Changing an antibody against a RelE/ParE family toxin

The target is a type II toxin-antitoxin system RelE/ParE family toxin from Chitinophagaceae: MIVRWSKRAQSELQLAYDYIKLDSSQNAEKVKDKLISRTETLAAFPEIYPLDKYKINNRGRYRAFVLYHYRISYKVMKDAVLIVRLRHTSMSPLSY

The starting antibody Fv, numbered sequentially along each chain, is: VH: EVQLVESGGGLVKPGGSLKLSCAASGFSVDEYMMSWVRQTPEKRLEWVAMIFEDTGKEYYPDSVKGRFTISRDNAKNTLYLQMSSLRSEDTAMYYCARGSVLKGLQYWGQGTLVTVSA VL: DIQMTQSPASQSASLGESVTITCLASQTVGKFLAWYQQKPGKSPQLLIYAADKLADGVPSRFSGSGSGTKFSFKISSLQAEDFVSYYCQQIYNNSITFGGGTKLEIK

Here is the predicted structure of the unmutated complex.
């Protein structure tokens, strides 16, 4: 099982990185590396985190976790885990 | 300095119960994946319990599922293994370990011996 | 349940030689494989994680390779302290499984 990032999630990671970098390039790198590293755990334990309550019509395949005030949402597929969203927790937790 | 110190091992009869403790220092037990791993007299290493740091999800192999329970007390910074319905094949040195899925079990205690014998 | 088949169970070698130990997983574990050294009377110590990453403080004569189902662990230029036991370990699919171990003996 592999971890894949949607185009939207990749863009959201870049935006988070750029925002943190305004204060500290070193902290931006550390947070990015830890977020990516935590998603690698999902390949081994795809169901470690709870179902995403913000996913409309969730049939048990969408899950989410929070790290460094970012909510990362992902979809469990047969041969992959797809990272679908990455949003700061201070943003509205809109349904998707 | 990371330290893990197991205690609570001893001699117990088949069908008995025993609770192991792992006192942690240098980190908080809810910050990392924590595990119990045992080593049999034949030197086989067997994982027997795992608890994830942020969800508290517990995982067990079939050989101990329903008989062993991992737990933690964050106030005491201590990990526990409650063992019940003990069998002779549960005789082993029991290690507490800290790690992560990607980086493996980086820190191990020195172990506590559990002997299950009539 | 993922089975780990570690071979050989024992190996004799001389100082300065190289040895290779293998682990086969019954199904893919990706890169989630670690190698441990255990000295007599001591707890295991991590040498390699993520199949090929050296743990902090571990000498460069130790190395790992592989992914999926087949993994190798190599010790180059054997030192006297290396003649101890070695274990592979997977962490995948909600479980941890160790190989049966390899005892390395001085020839």
């Amino acid at each position: 099982m592999i971890v894949r990032w949607s185009k939207r999630a990749q863009s959201e990671l870049q935006l988070a990185y750029d925002y943190i970098k305004l204060d500290s390039s070193q902290n931006a790198e550390k947070v990015k590396d830890k977020l990516i590293s935590r998603t690698e755990t999902l390949a081994a334990f795809p169901e470690i985190y709870p179902l995403d309550k913000y996913k409309i019509n969730n049939r048990g395949r969408y899950r989410a976790f929070v790290l460094y005030h970012y909510r990362i949402s992902y979809k469990v597929m047969k041969d992959a885990v797809l990272i679908v969203r990455l949003r700061h927790t201070s943003m509205s937790p809109l349904s998707y | 300095e990371v330290q893990l110190v197991e205690s609570g091992g001893g001699l117990v009869k088949p069908g008995g119960s025993l609770k192991l403790s792992c006192a942690a220092s240098g980190f908080s037990v809810d910050e990392y994946m924590m595990s119990w791993v045992r080593q049999t007299p034949e030197k086989r290493l067997e994982w027997v319990a795992m608890i994830f740091e942020d969800t508290g999800k517990e995982y067990y192999p079939d050989s101990v599922k329903g008989r062993f329970t991992i737990s933690r007390d964050n106030a005491k910074n201590t990990l526990y293994l409650q063992m019940s319905s003990l069998r002779s094949e549960d005789t082993a040195m029991y290690y507490c370990a800290r790690g992560s899925v990607l980086k493996g079990l980086q820190y191990w205690g020195q172990g506590t011996l559990v002997t299950v014998s009539a | 349940d993922i089975q780990m088949t570690q071979s050989p169970a024992s190996q004799s070698a001389s100082l300065g030689e190289s040895v290779t130990i293998t682990c086969l997983a019954s199904q893919t574990v990706g890169k989630f494989l670690a190698w441990y050294q255990q000295k007599p009377g001591k707890s295991p110590q991590l040498l390699i994680y993520a199949a090929d990453k050296l743990a902090d403080g571990v000498p460069s004569r130790f190395s790992g390779s592989g992914s999926g189902t087949k993994f190798s662990f190599k010790i180059s230029s054997l030192q006297a302290e290396d003649f101890v036991s070695y274990y592979c370990q997977q962490i995948y699919n909600n479980s941890i499984t160790f190989g049966g171990g390899t005892k390395l003996e001085i020839k």

All structures and binding effects described here are computed, and none has been measured.

The first design combines heavy M50I, heavy V101L and light Y92W, and predicted binding is reduced. In the template, heavy M50 rests against target F45, heavy V101 against target T41 and F45, and light Y92 against target A43 and A44, with hydrogen bonds to the backbone of target M1 and A43. The new side chains are hydrophobic but differently shaped, so they may fit less well. No reliable bound structure emerges to show which matters, and the starting antibody remains the template.

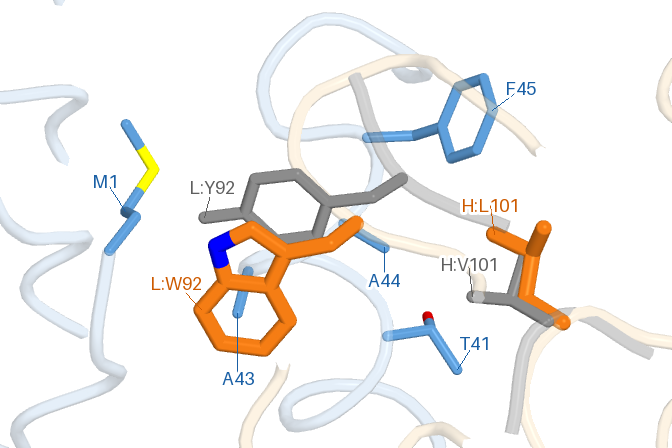
Light Y92W and heavy V101L are shown with target M1, T41, A43, A44 and F45, with old side chains gray, new ones orange and target residues blue. These views use one predicted model apiece and draw its polar contacts as dashes; the text counts only contacts that most of the models share.

Heavy T55S with light G30Q gives a predicted gain. Serine keeps the threonine's packing on target I48 and Y49 and adds a hydrogen bond to the I48 backbone. Glutamine, replacing a glycine with no lasting contact, reaches the backbone of target M1. Heavy L102 also settles against target S37 and E40, while heavy K57 loses both a hydrogen bond to the target E47 backbone and an unfavorable approach to the like-charged target R63. Either change could be responsible, and both enter the template.

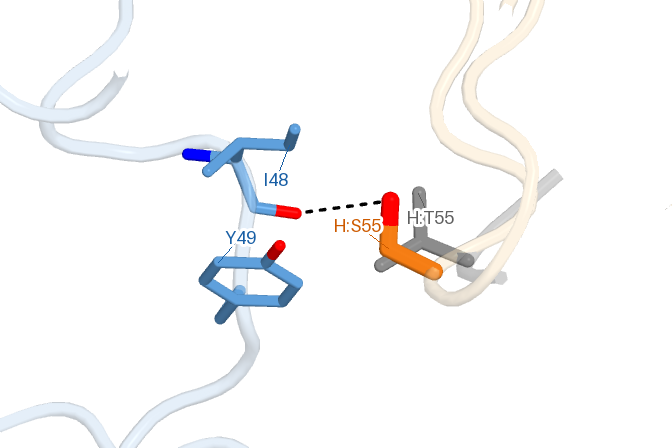
Heavy T55S is shown beside target I48 and Y49.

Light N94F brings a large predicted loss. The asparagine lies against target F45 and shares a backbone-to-backbone hydrogen bond with target A44. A phenyl ring might disturb this arrangement, but the design cannot be placed on the target with confidence, so the cause is unknown. The asparagine stays.

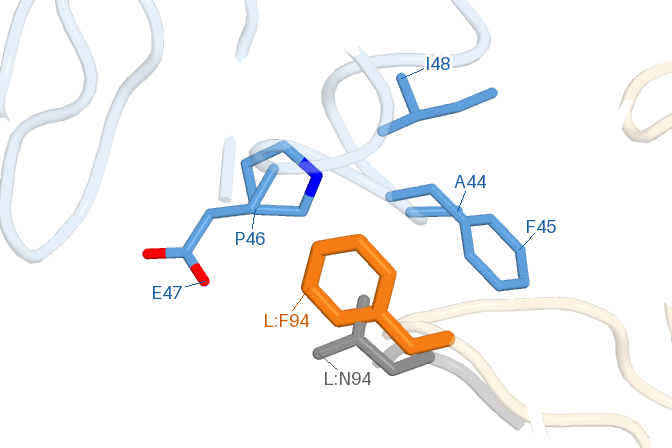
Light N94F, laid onto the template's pose, is shown with target A44, F45, P46, E47 and I48.

Together, heavy S55F and light I91K are predicted to be very harmful. Phenylalanine lacks the hydroxyl that serine can offer the target I48 backbone, and lysine puts a charge where isoleucine packs against target F45. Burying a charge beside that hydrophobic ring is plausibly costly, but there is no dependable structure and neither change is tested alone. Both are dropped.

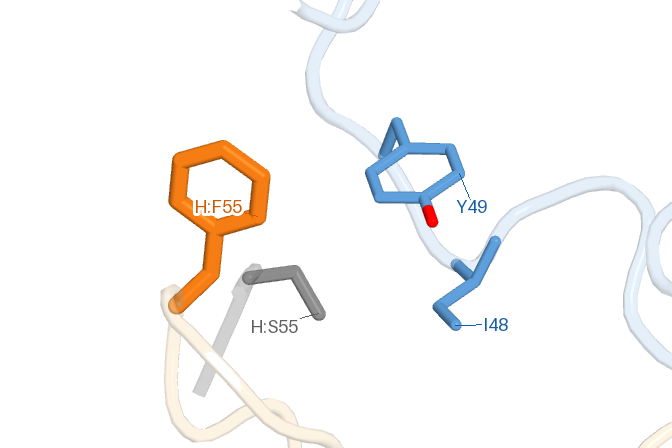
Heavy S55F, laid onto the template's pose, is shown with target I48 and Y49.

For light L33F, the predicted effect is positive. Neither leucine nor phenylalanine makes steady contact with the target, so the contacts do not explain the result. The larger residue may support the loop that carries its neighbor, light F32, which does touch the target. The change joins the template.

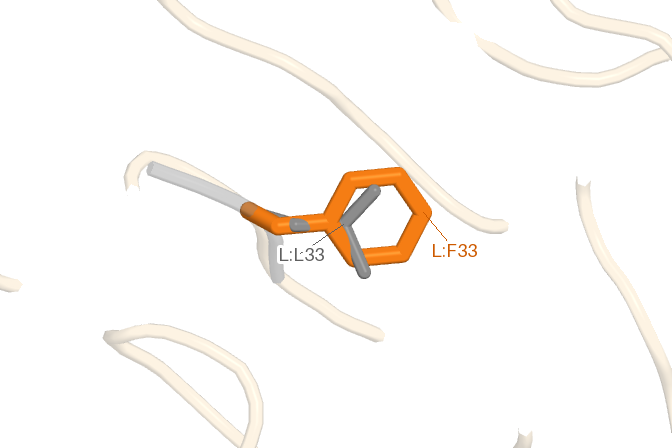
Light L33F is shown, with no target residue near enough to draw.

Heavy K103S leaves predicted binding essentially unchanged. This CDR-H3 position holds no steady contact with either side chain, which fits the indifference to losing its charge. The template keeps the lysine.

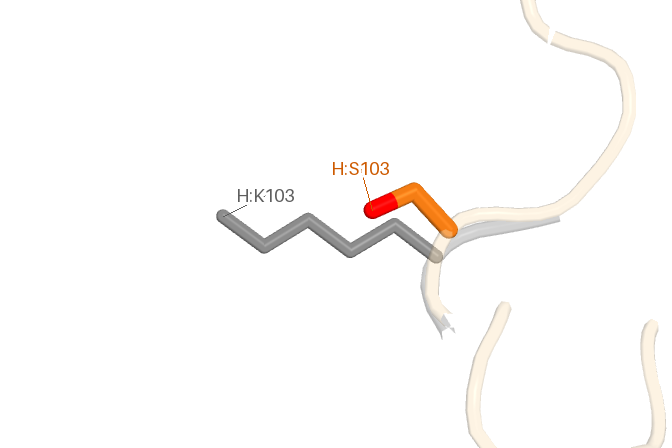
Heavy K103S is shown, with no target residue within drawing range.

With heavy E53S and light F32H, predicted binding is sharply reduced. The glutamate forms a salt bridge with target R38, whereas serine finds no lasting partner. Light F32 covers target A43 and A44, but the smaller, more polar histidine only grazes target E40 and A43. An ionic contact and a hydrophobic one disappear together, so their shares of the loss are unclear. Neither change is kept.

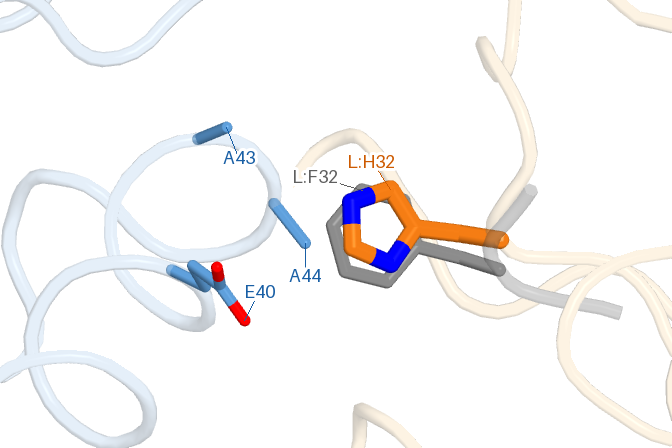
Light F32H is shown with target E40, A43 and A44.

Heavy Y32P is predicted to be helpful. The tyrosine has no steady target contact, while proline packs against target R38. Nearby, heavy V29 now hydrogen bonds to R38 through its backbone and nestles against target L67 and Y68. Proline restricts the backbone, so it may favor a CDR-H1 shape that brings the loop onto the target. The gain comes even though heavy E53 loses its salt bridge, suggesting that this bridge is replaceable. The template takes the proline.

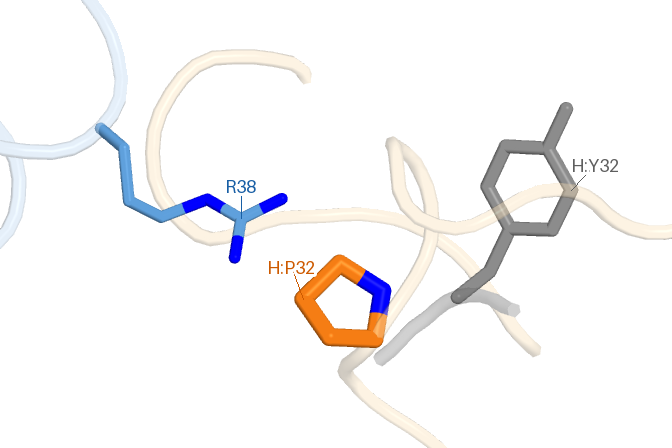
Heavy Y32P is shown next to target R38.

The combination of heavy K57L, heavy Q106G and light N93G produces a large predicted loss. In the template, heavy K57 leans on target I48, heavy Q106 has no steady target contact, and light N93 makes a backbone-to-backbone hydrogen bond with target A44. Glycine could still form that bond, but two new glycines may loosen the CDR3 loops. With no trustworthy structure, this is only a guess, and the template stands.

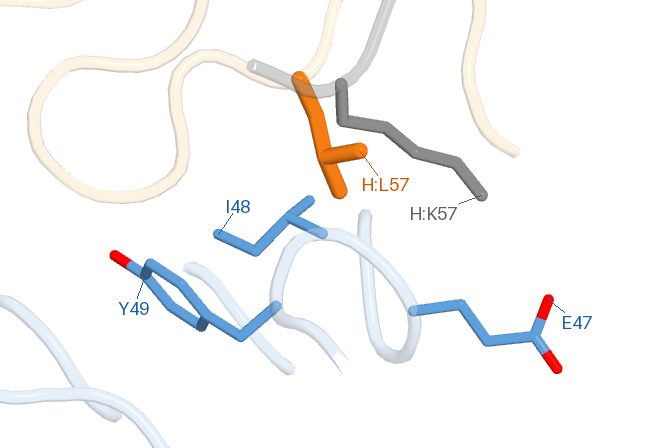
Heavy K57L is shown with target E47, I48 and Y49.

Heavy F52M, heavy S55Y and light Q30N together have a strongly negative predicted effect. Heavy F52 lies against target F45 and I48, whereas methionine leaves F45 and touches I48 and Y49. The tyrosine gives up serine's hold on target I48 but reaches target Y49, P50 and F65 and hydrogen bonds to the V66 backbone. Asparagine, shorter than glutamine, loses the hydrogen bond to target M1.

Around these changes, heavy M50 and Y59 gain contact with target I48, and heavy D54 lets go of target Y49. The loss of ring-to-ring packing on target F45 is one possible cause, but the changes cannot be separated here. The design is set aside.

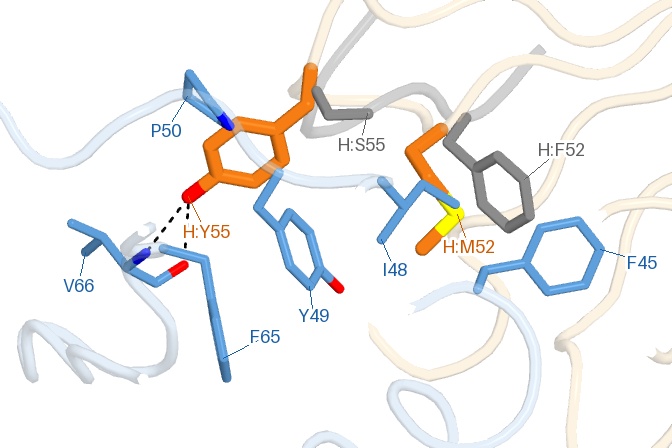
Heavy S55Y and heavy F52M are shown with target F45, I48, Y49, P50, F65 and V66.

Light F32W is predicted to be harmful. In the current template, phenylalanine covers target E40, A43 and A44. Tryptophan keeps E40 and A44 but trades A43 for T41, and heavy L102 loses its contact with target S37. The wider ring seems to sit differently on this helix and may disturb the packing around it. Phenylalanine is retained.

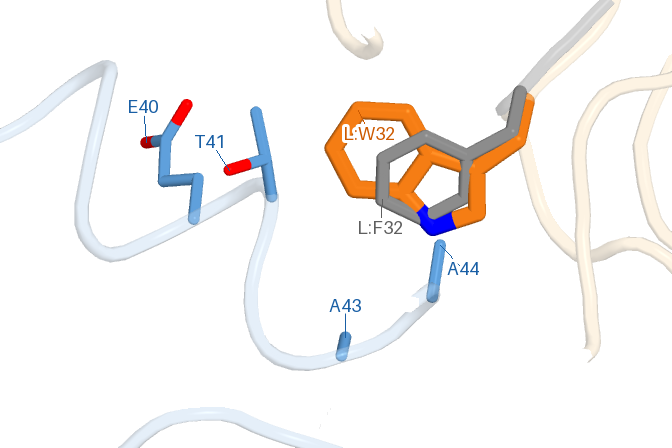
Light F32W is shown with target E40, T41, A43 and A44.

A large predicted loss follows heavy S55N. Asparagine preserves the hydrogen bond to the target I48 backbone and the contact with target Y49, but no longer packs against I48. In the light chain, N94 loses its backbone bond with target A44. The polar amide may fit this largely hydrophobic patch poorly, though these modest shifts do not fully account for the size of the loss. The template keeps serine.

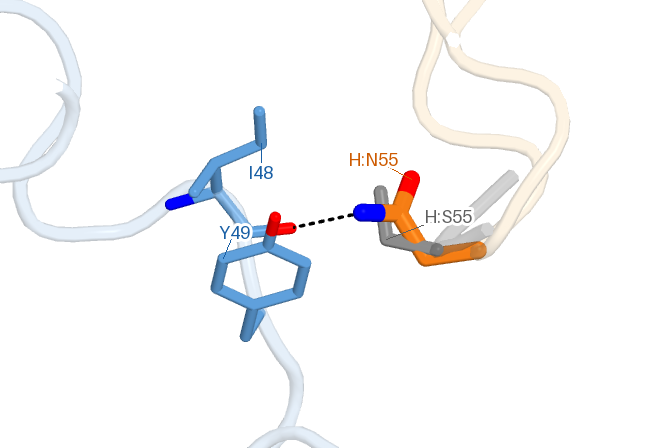
Heavy S55N is shown beside target I48 and Y49.

Light N94K is predicted to be harmless, with no clear benefit. Lysine only brushes target F45, and the backbone bond with target A44 is gone. Light Y92 also loses its hydrogen bond to target M1, while light F32 gains contact with target T41. The asparagine's contacts therefore appear dispensable, and losing them is unlikely to be the whole explanation for light N94F. The template is unchanged.

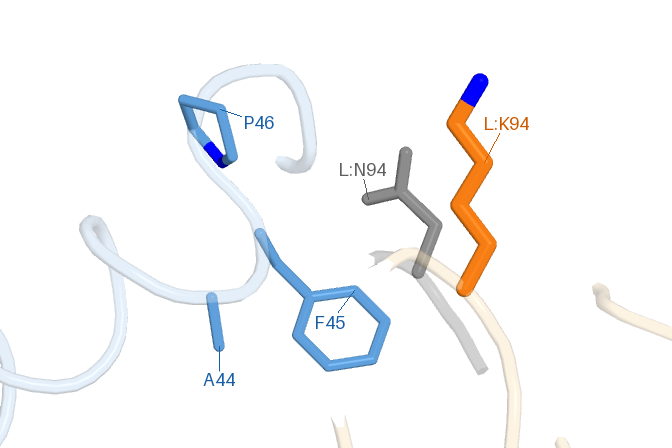
Light N94K is shown with target A44, F45 and P46.

With heavy S55Y, heavy V101I and light N94Y, predicted binding is improved. Heavy Y55 again exchanges serine's contacts with target I48 for a reach across target Y49, P50 and F65, with a hydrogen bond to the V66 backbone. Isoleucine keeps valine's contacts with target T41 and F45 while adding a carbon. Light Y94 gives up the bond with target A44, but lies on target F45 and P46 and hydrogen bonds to the E47 backbone. Light F32 gains target T41, while heavy P32 releases target R38 and heavy D54 releases target Y49.

Both tyrosines pair ring packing with a hydrogen bond to the target backbone. Phenylalanine has no hydroxyl for such a bond, which may help explain the predicted losses in designs carrying it at these positions. Still, no single change can take the credit, and heavy Y55 has also appeared in a design with a large predicted loss. All three changes pass into the template.

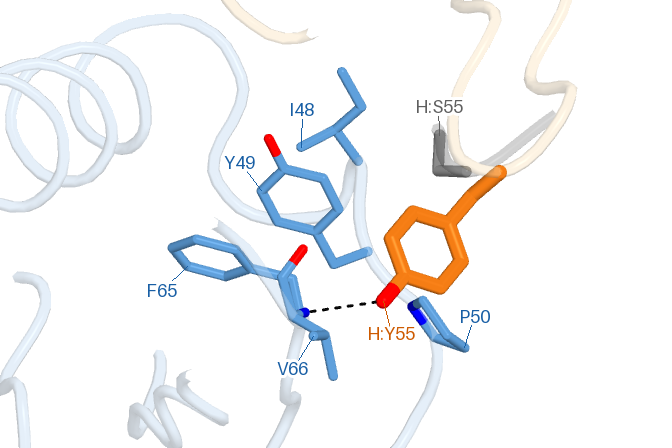
Heavy S55Y is shown with target I48, Y49, P50, F65 and V66.

Light F32L is predicted to be very harmful. Phenylalanine now spans target E40, T41, A43 and A44, whereas leucine makes only glancing contact with A44. Heavy Y59 also comes away from target F45. Taken with the histidine and tryptophan designs, this suggests that the site needs a flat, nonpolar ring of about phenylalanine's size. The change is discarded.

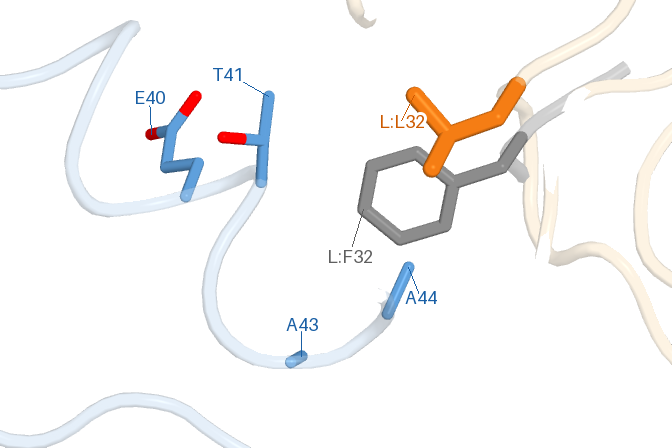
Light F32L is shown with target E40, T41, A43 and A44.

Heavy Y55R results in a predicted loss. Arginine touches target Y49 and hydrogen bonds to the I48 backbone, as serine does, but gives up the tyrosine's contacts with target P50, F65 and V66. A flexible, charged chain probably covers this hydrophobic surface less well than a ring. Tyrosine stays.

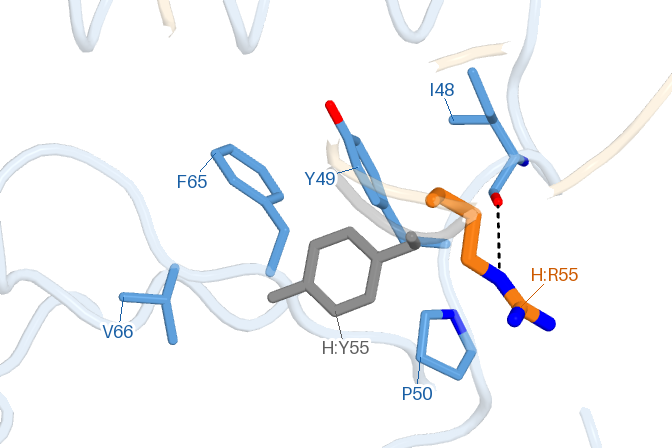
Heavy Y55R is shown with target I48, Y49, P50, F65 and V66.

The best design overall carries heavy Y32P, T55Y and V101I with light G30Q, L33F and N94Y. It shows a large predicted gain over the starting antibody, and its interface is modelled with confidence.

Its sequence is: VH: EVQLVESGGGLVKPGGSLKLSCAASGFSVDEPMMSWVRQTPEKRLEWVAMIFEDYGKEYYPDSVKGRFTISRDNAKNTLYLQMSSLRSEDTAMYYCARGSILKGLQYWGQGTLVTVSA VL: DIQMTQSPASQSASLGESVTITCLASQTVQKFFAWYQQKPGKSPQLLIYAADKLADGVPSRFSGSGSGTKFSFKISSLQAEDFVSYYCQQIYNYSITFGGGTKLEIK

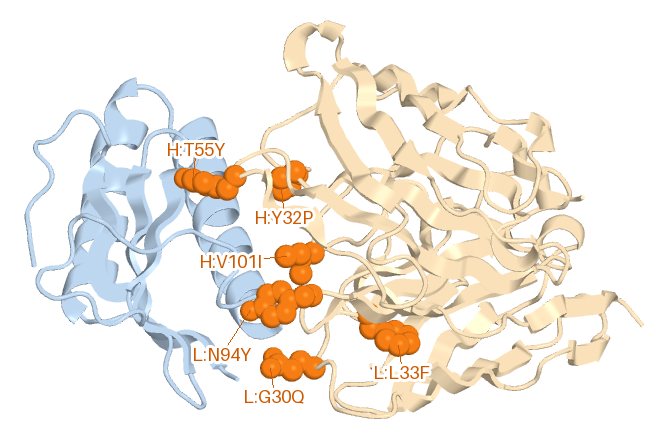
The whole final complex is shown with the target pale blue, the antibody pale orange and the side chains that differ from the start as orange spheres.

For this target, the predictions favor surrounding target F45 with hydrophobic and aromatic side chains, here heavy M50, F52, Y59 and I101 and light I91 and Y94. They favor phenylalanine at light 32 to cover the helix from target E40 to A44, with light Y92 and N93 also holding A44. Exposed target backbone offers hydrogen bonds: V66 to a tyrosine at heavy 55 that also packs on target Y49, P50 and F65, E47 to a tyrosine at light 94, and M1 to a glutamine at light 30.

They also favor proline at heavy 32, which accompanies the packing of heavy V29 on target L67 and Y68, and phenylalanine at light 33, which probably acts indirectly. Acidic residues complete the modelled interface, with heavy D30 and D54 pairing with target K34 and R38.

The predictions argue against leucine or tryptophan at light 32, asparagine or arginine at heavy 55, and phenylalanine at light 94. Less certainly, because these changes come only in combinations, they discourage a charge at light 91, removal of the ring at heavy 52, histidine at light 32 and added glycines in the CDR3 loops.